# Substitutions in a minibinder against a PTS EIIA type-2 domain-containing protein

The target was a PTS EIIA type-2 domain-containing protein from Phycisphaerae.

Target sequence: MELTKLVEDGAVVASLNASERGPVVRELLESLAAAGRIDDSSVDPLHNAVMKRERKGSTGFGHGVAVPHAKSTMVDNIRIAVGLSPDGVEFNALDRQPVFVFFLLLSPEGEPELHLDAMETVFGRLSDDGFRRFLRQADSVEDIMTLISESDAASSG

Starting binder sequence: HREYIIRVPGRAVKSVILFDQGGDYVLVALEVRATRVEKRREGGENVLEIIVDEEVDNIRDVLVVFKAKKRAYEEFVRALESGEEVLEIRASIR

Modelled complex:
């Protein structure tokens, strides 16, 4: 699964305005709506779904990254929003540190293998120290997309 | 995907996180202390071995993300909780 294509069908926020957990998730969802990838009317129910999952256990797995996510009937394909927070957000991460890089992921209901494959692709990339470091230093949409594209080339080897 | 037996000293494991489940598989993140990570073949199996050499001052945190059968994950966690010195899990890695 190519991460570049998933993000091209999604949204990228080079510098998030929100500084808190709930508002960050909302800003990412609003970026998808602004890009036409979800309906404006879906933002509130999707926010509730993502926050419900997040309350079961933080998706901030350490090292400054998080993957807030939900399965929903409101999307018919994988939707990814990438957001950077230069100052970091308290996200209740497992290492008790702020989160600087967010990959929000929405998956269609009833496709558990597609969902797991997309999650594995995102987490697999975020497990690489170099990828995380370069993403945290990026300051434009173009830089972010270049890094993602280079990570696809490296993984297809 | 390539299938590995992940081999890790129990004492090297800092955390094991179940992130999601899809069908019979789970997505797991394993945070370990490691001097190095080695990939090799043993008797027709691919092995990803976590090595901790306390005599070298180059131990760092490493995150291993993998897909595994739910039952294999449950057995791995049970072994970790029981304090086994060496842990193994059959996993699928991109």
């Amino acid at each position: 699964m190519e991460l570049t294509k998933l993000v091209e069908d999604g949204a990228v926020v080079a510098s998030l305005n929100a500084s808190e957990r709930g508002p960050v998730v909302r800003e990412l969802l609003e970026s998808l709506a602004a890009a036409g990838r979800i309906d404006d009317s879906s933002v509130d129910p999707l926010h509730n779904a993502v926050m419900k999952r997040e309350r079961k256990g933080s998706t901030g797995f350490g090292h400054g990254v998080a993957v807030p996510h939900a399965k929903s009937t409101m999307v018919d394909n994988i939707r990814i929003a990438v957001g950077l927070s230069p100052d970091g957000v308290e996200f209740n991460a497992l290492d008790r540190q702020p989160v600087f890089v967010f990959f929000l992921l929405l998956s269609p209901e009833g496709e558990p293998e597609l969902h797991l494959d997309a999650m594995e692709t995102v987490f697999g990339r975020l497990s690489d120290d170099g990828f995380r470091r370069f993403l945290r230093q990026a300051d434009s949409v173009e830089d972010i997309m270049t890094l993602i594209s280079e990570s696809d080339a490296a993984s297809s080897g | 995907h390539r299938e590995y037996i992940i081999r890790v000293p129990g004492r090297a494991v800092k955390s094991v996180i179940l992130f999601d489940q899809g069908g019979d598989y789970v997505l797991v993140a394993l945070e370990v202390r490691a001097t190095r990570v080695e990939k090799r073949r043993e008797g027709g199996e691919n092995v990803l071995e976590i090595i901790v050499d306390e005599e070298v001052d180059n131990i760092r945190d490493v995150l291993v993300v993998f897909k595994a059968k739910k039952r294999a994950y449950e057995e791995f966690v049970r072994a970790l909780e029981s304090g086994e010195e060496v842990l193994e899990i059959r996993a699928s890695i991109r």

All structures and binding effects described here were predicted by computation, and none was measured.

## L27F + I93T

The candidate carrying L27F + I93T came out behind the starting binder in the prediction, so the start remained the baseline. Neither could be placed reliably on the target, leaving no contacts to explain these changes in strands 3 and 6.

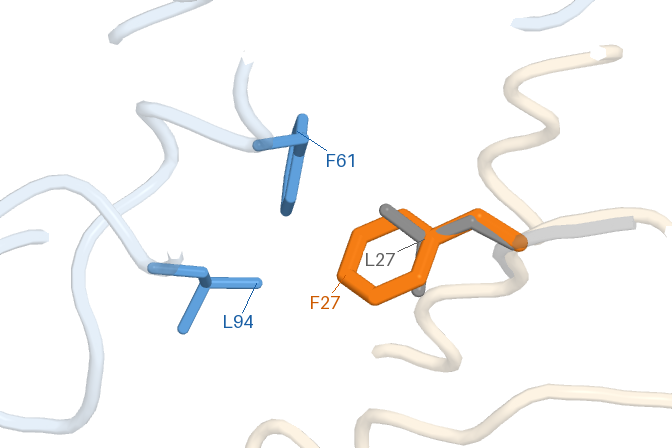
L27F near target F61 and L94, with the old binder laid onto the new pose, the old side chain in gray, the new one in orange and target residues in blue. Only one of the repeated predictions is pictured each time, with dashes for its possible hydrogen bonds; the discussion ignores those that don't recur across predictions.

## L27F + R94K

Predicted binding was also weaker with L27F + R94K. The loop substitution R94K preserved a positive charge, while L27F added an aromatic ring. The binding mode remained uncertain, and neither substitution was kept.

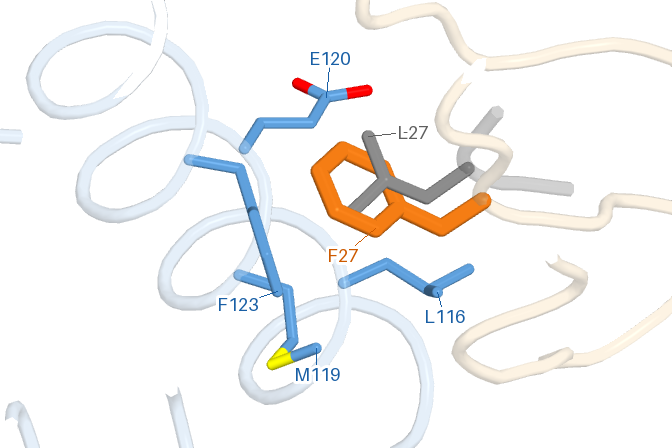
L27F beside target L116, M119, E120 and F123.

## K67R + S92A

K67R + S92A left predicted binding about the same, and the baseline stood. Exchanging one basic residue for another in strand 5 and removing a hydroxyl in strand 6 were mild changes, and the binder still had no dependable placement.

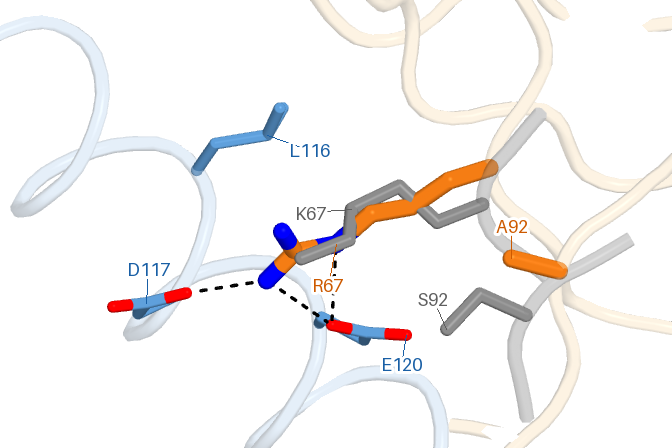
K67R + S92A with target L116, D117 and E120.

## L27F

On its own, L27F came out behind in the prediction and was dropped. There were no trustworthy contacts to show why, but the result suggested that the phenylalanine had contributed to both earlier losses.

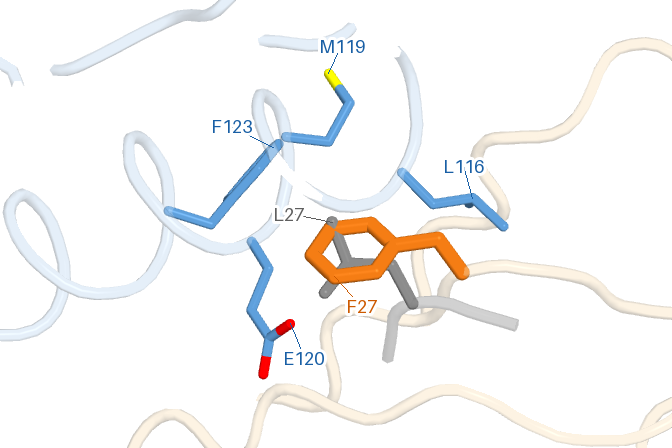
L27F shown with target L116, M119, E120 and F123.

## E31N + L63E

With E31N + L63E, predicted binding was weaker, and the start was retained. The pair removed a negative charge from strand 3 and put one in place of a hydrophobic side chain in strand 5. Without a credible model of the complex, the cause stayed open.

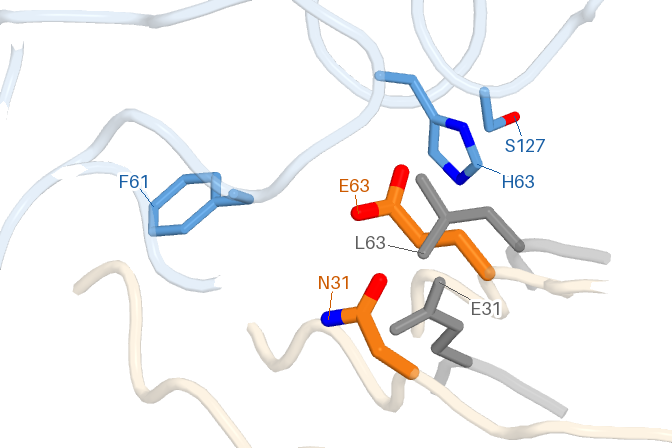
E31N + L63E with target F61, H63 and S127.

## G22V + A29R

G22V + A29R came out ahead in the prediction and became the baseline. The binder now had a well-defined position on the target. In strand 2, its V22 rested against target P112 and L116. In strand 3, its R29 lay against target F61 and hydrogen-bonded to that residue's backbone.

Valine suits a strand better than glycine and offers a small hydrophobic surface, while arginine can reach a backbone carbonyl that alanine cannot. Either could have helped settle the binder, since the two were not tested separately.

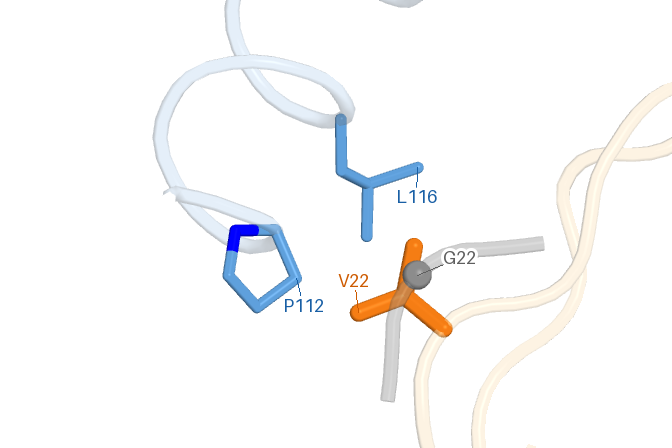
G22V next to target P112 and L116.

## V22A + L27E

Predicted binding was far weaker with V22A + L27E, which was discarded. In the baseline, binder V22 met target P112 and L116, and binder L27 sat against the helical target residues M119, E120 and F123. The candidate no longer had a reliable placement. Alanine probably covered less of the first patch, and glutamate would have brought a negative charge beside an acid and hydrophobic side chains in the second.

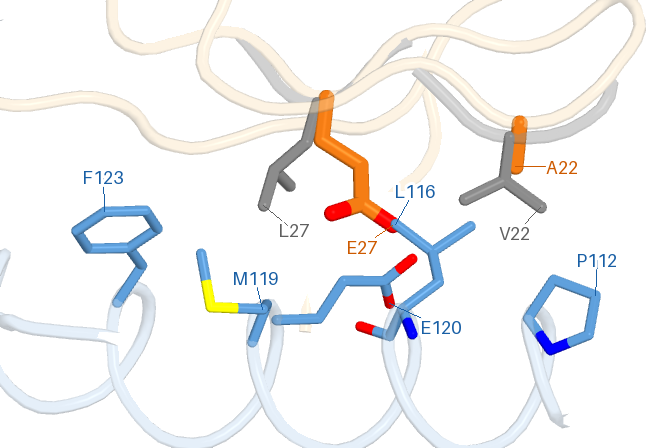
V22A + L27E laid onto the earlier design's pose, with target P112, L116, M119, E120 and F123.

## D20E + E31M

D20E + E31M finished about level with the baseline in the prediction and was not adopted. Binder D20 had hydrogen-bonded to target H115. The longer E20 kept that bond, added one to target H69, formed a salt bridge with target R53 and touched target M119.

Meanwhile, binder M31 only grazed target F61, giving up the hydrogen bond that E31 had made to target H63. Binder L63 also lost contact with that histidine. Gains at one position may have cancelled losses at the other.

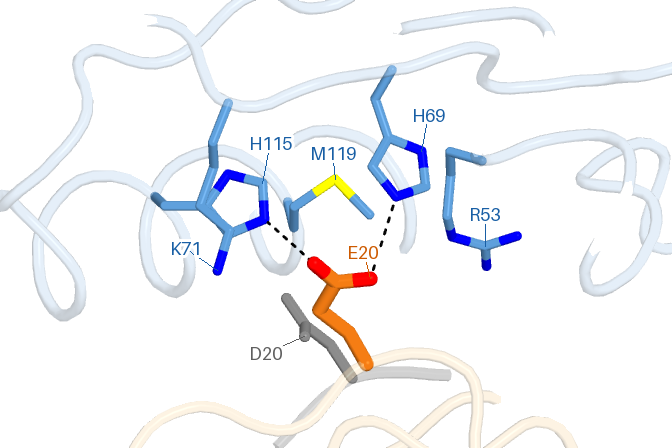
D20E among target R53, H69, K71, H115 and M119.

## L27R + R29Y

The candidate with L27R + R29Y fell far behind in the prediction, so the baseline held. Its position on the target became uncertain. It had given up both the leucine lying against target M119, E120 and F123 and the arginine bonded to the backbone of target F61. A charge at binder position 27 plausibly suited that largely hydrophobic patch poorly, whatever its sign, although R29Y could also have caused the loss.

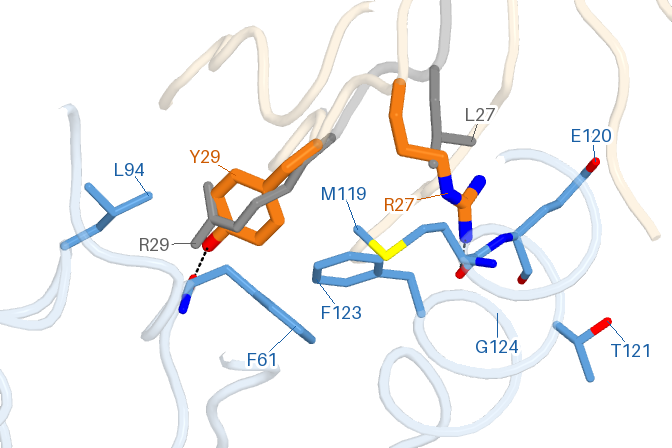
L27R + R29Y with target F61, L94, M119, E120, T121, F123 and G124.

## H1M + L63G

H1M + L63G weakened predicted binding and was set aside. Binder H1 had touched and hydrogen-bonded to target E120, while binder L63 had contacted target F61, H63 and S127. The candidate could not be placed with confidence. Methionine lacks histidine's side-chain hydrogen-bond donor, and glycine removes packing surface and can loosen a strand, so both were plausible liabilities.

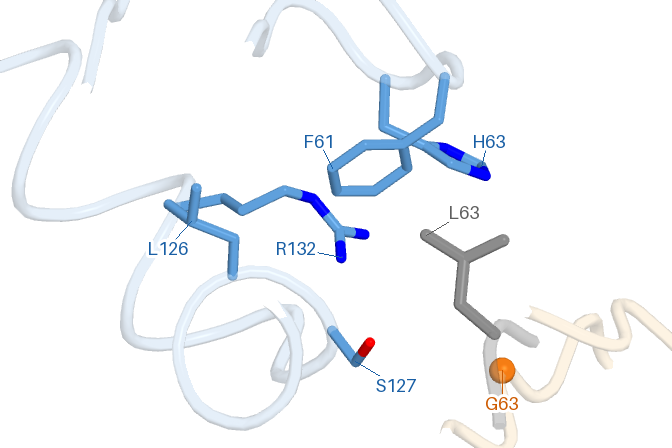
L63G near target F61, H63, L126, S127 and R132.

## F19L

Predicted binding was far stronger with F19L, which entered the baseline. In strand 2, binder F19 had contacted target T59, H69, M119 and F123, whereas L19 nestled against target F61 and F123. Nearby, binder I17 gained contact with target F61, and binder V65 with target G124. Contacts were lost between binder L27 and target F123, binder L63 and target F61, and binder K67 and target L116.

The smaller leucine seemed to fit the target's aromatic rings better and let neighboring side chains settle differently. Fit apparently mattered more here than how many residues a side chain reached.

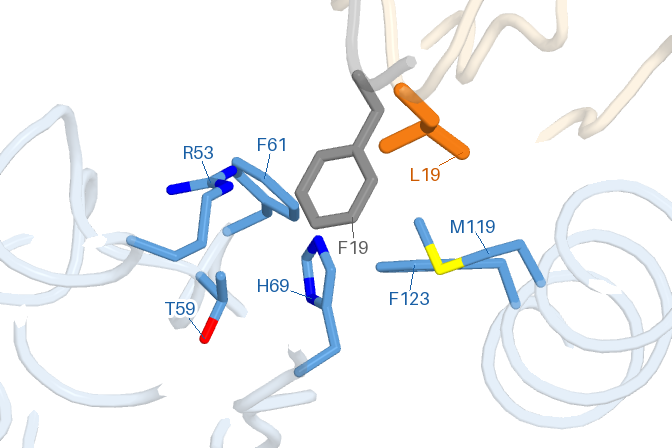
F19L with target R53, T59, F61, H69, M119 and F123.

## K67H

K67H came out behind in the prediction, and the lysine stayed. Binder K67, in strand 5, had formed a salt bridge with target E120. H67 made a hydrogen bond there instead and leaned on target L116. Binder D20 picked up target M119, but binder R94 lost its own salt bridge to target E120, and binder L63 parted from target H63. Histidine is mostly uncharged at neutral pH, so the added packing probably could not make up for the lost charge pairing.

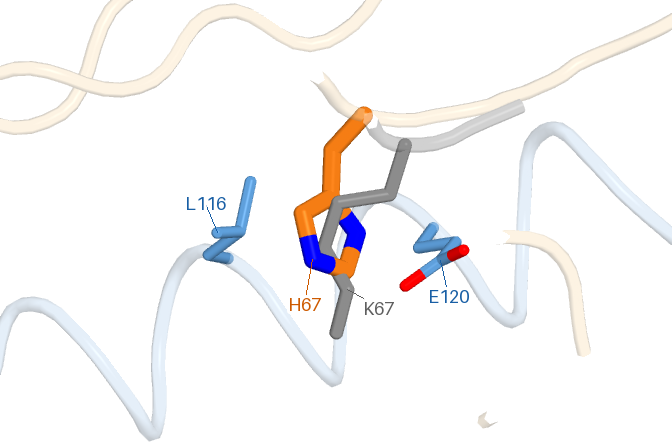
K67H beside target L116 and E120.

## H1R + Y25T

H1R + Y25T strengthened predicted binding, and both substitutions were carried forward. At the binder's N-terminus, R1 formed a salt bridge with target E120 in place of histidine's hydrogen bond and packing. In strand 3, Y25 had made no consistent contact, and T25 only brushed target L116.

Binder K67 gained packing against target L116 and E120 and a salt bridge to target D117, while binder R94 lost its bridge to that aspartate. Better charge matching with this acidic helix was a likely explanation, though removing the bulky tyrosine may also have helped.

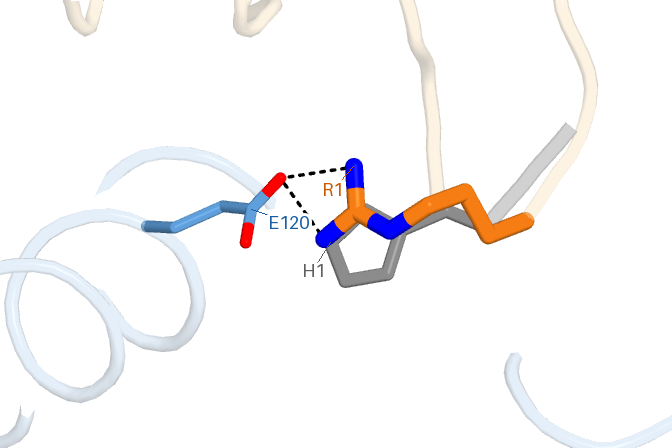
H1R next to target E120.

## R29L + L63T

The prediction put R29L + L63T behind the baseline, and neither was kept. Binder L29 still touched target F61 but could not supply arginine's hydrogen bond to its backbone. Binder T63 retained contact with target S127 but no longer reached target H63. A new hydrogen bond between binder D20 and target H115 apparently did not offset the reduced contact with the target loop.

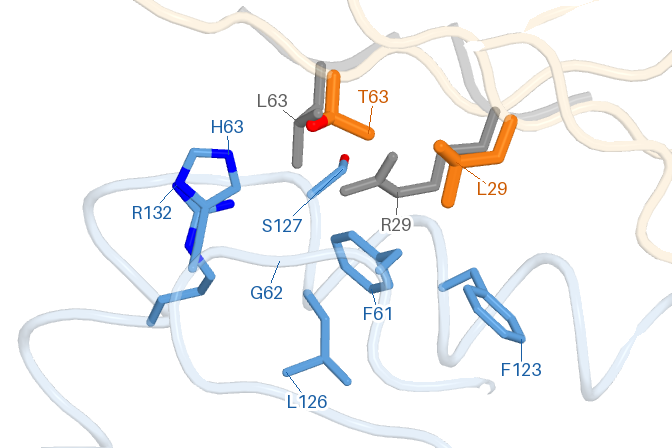
R29L + L63T with target F61, G62, H63, F123, L126, S127 and R132.

## I17K + D20L

I17K + D20L made predicted binding far weaker and was rejected. In strand 2, binder K17 kept isoleucine's contact with target F61 and also reached target L94. Binder L20 spread across target H115, L116 and M119, where D20 had met only L116. Elsewhere, binder L27 lost target L116, and the salt bridge to target D117 passed from binder K67 to R94.

These contacts did not readily explain so large a loss. Partly burying a lysine against an aromatic ring may have been costly, as may removing a polar group near target H115.

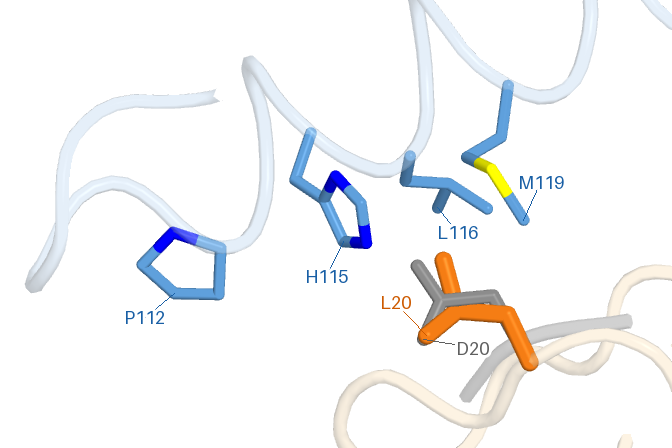
D20L among target P112, H115, L116 and M119.

## V22Y

With V22Y, the candidate came out behind in the prediction, so valine was retained. Binder V22 had covered target P112 and L116, but Y22 touched only P112. Binder L27 also lost target L116, and binder D61 lost target H63. New links from binder D20, T25 and R94 to target H115, L116 and D117, respectively, did not compensate. A compact, branched side chain appeared to fit this end of the helix better than a large ring.

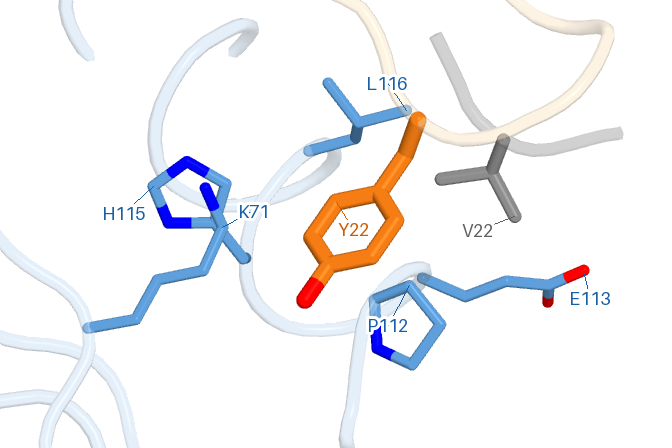
V22Y with target K71, P112, E113, H115 and L116.

## K67R + R94Q

Predicted binding was essentially unchanged by K67R + R94Q, and the baseline stood. Binder R67 reproduced lysine's packing against target L116 and E120 and its salt bridges to target D117 and E120. Binder Q94 touched target E120 just as R94 had. This suggested that either basic residue served at position 67, and that the charge at position 94 was dispensable in this setting.

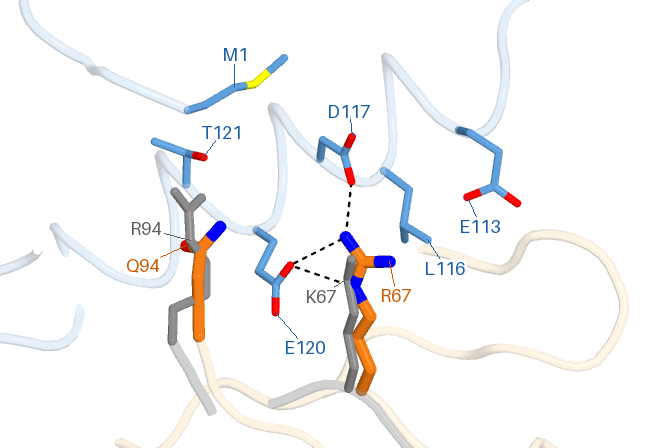
K67R + R94Q with target M1, E113, L116, D117, E120 and T121.

## H1R + F19L + G22V + Y25T + A29R

The best design overall carried H1R + F19L + G22V + Y25T + A29R. Its predicted binding was far stronger than that of the start, and its interface was modelled with confidence.

Final binder sequence: RREYIIRVPGRAVKSVILLDQVGDTVLVRLEVRATRVEKRREGGENVLEIIVDEEVDNIRDVLVVFKAKKRAYEEFVRALESGEEVLEIRASIR

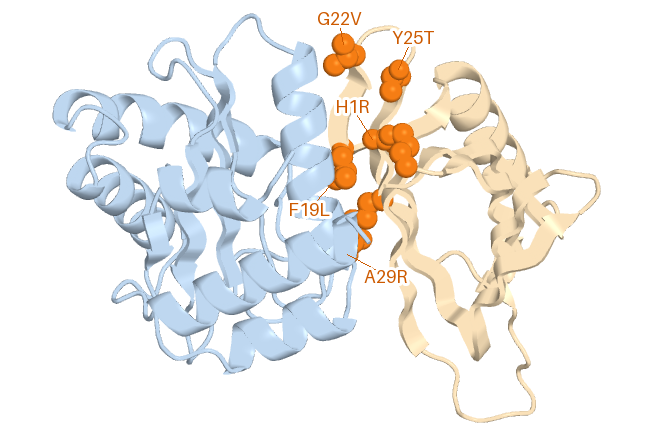
The whole final complex, with the target in pale blue, the binder in pale orange and side chains that differ from the start as orange spheres.

The predictions favored a binder sheet with moderately sized aliphatic side chains facing the target's hydrophobic surface. Binder I17 and L19 met target F61, L19 and V65 met target F123, V22 covered target P112 and L116, and L27 lay along target L116, M119 and E120. Single substitutions supported leucine over phenylalanine at positions 19 and 27, and valine over tyrosine at 22.

Around that center, they favored positive charge at binder positions 1 and 67, facing the target helix bearing D117 and E120. The target loop was best served by an arginine at binder position 29 to bond to the F61 backbone, with binder E31 and L63 engaging target H63. The evidence for positions 1, 29, 31 and 63 came only from paired substitutions.

The changes to avoid for predicted binding were aromatic bulk at binder positions 19, 22 and 27 and histidine at 67. Paired substitutions also argued, less directly, against charge at 17 or 27, leucine at 20 and smaller side chains at 22 or 63.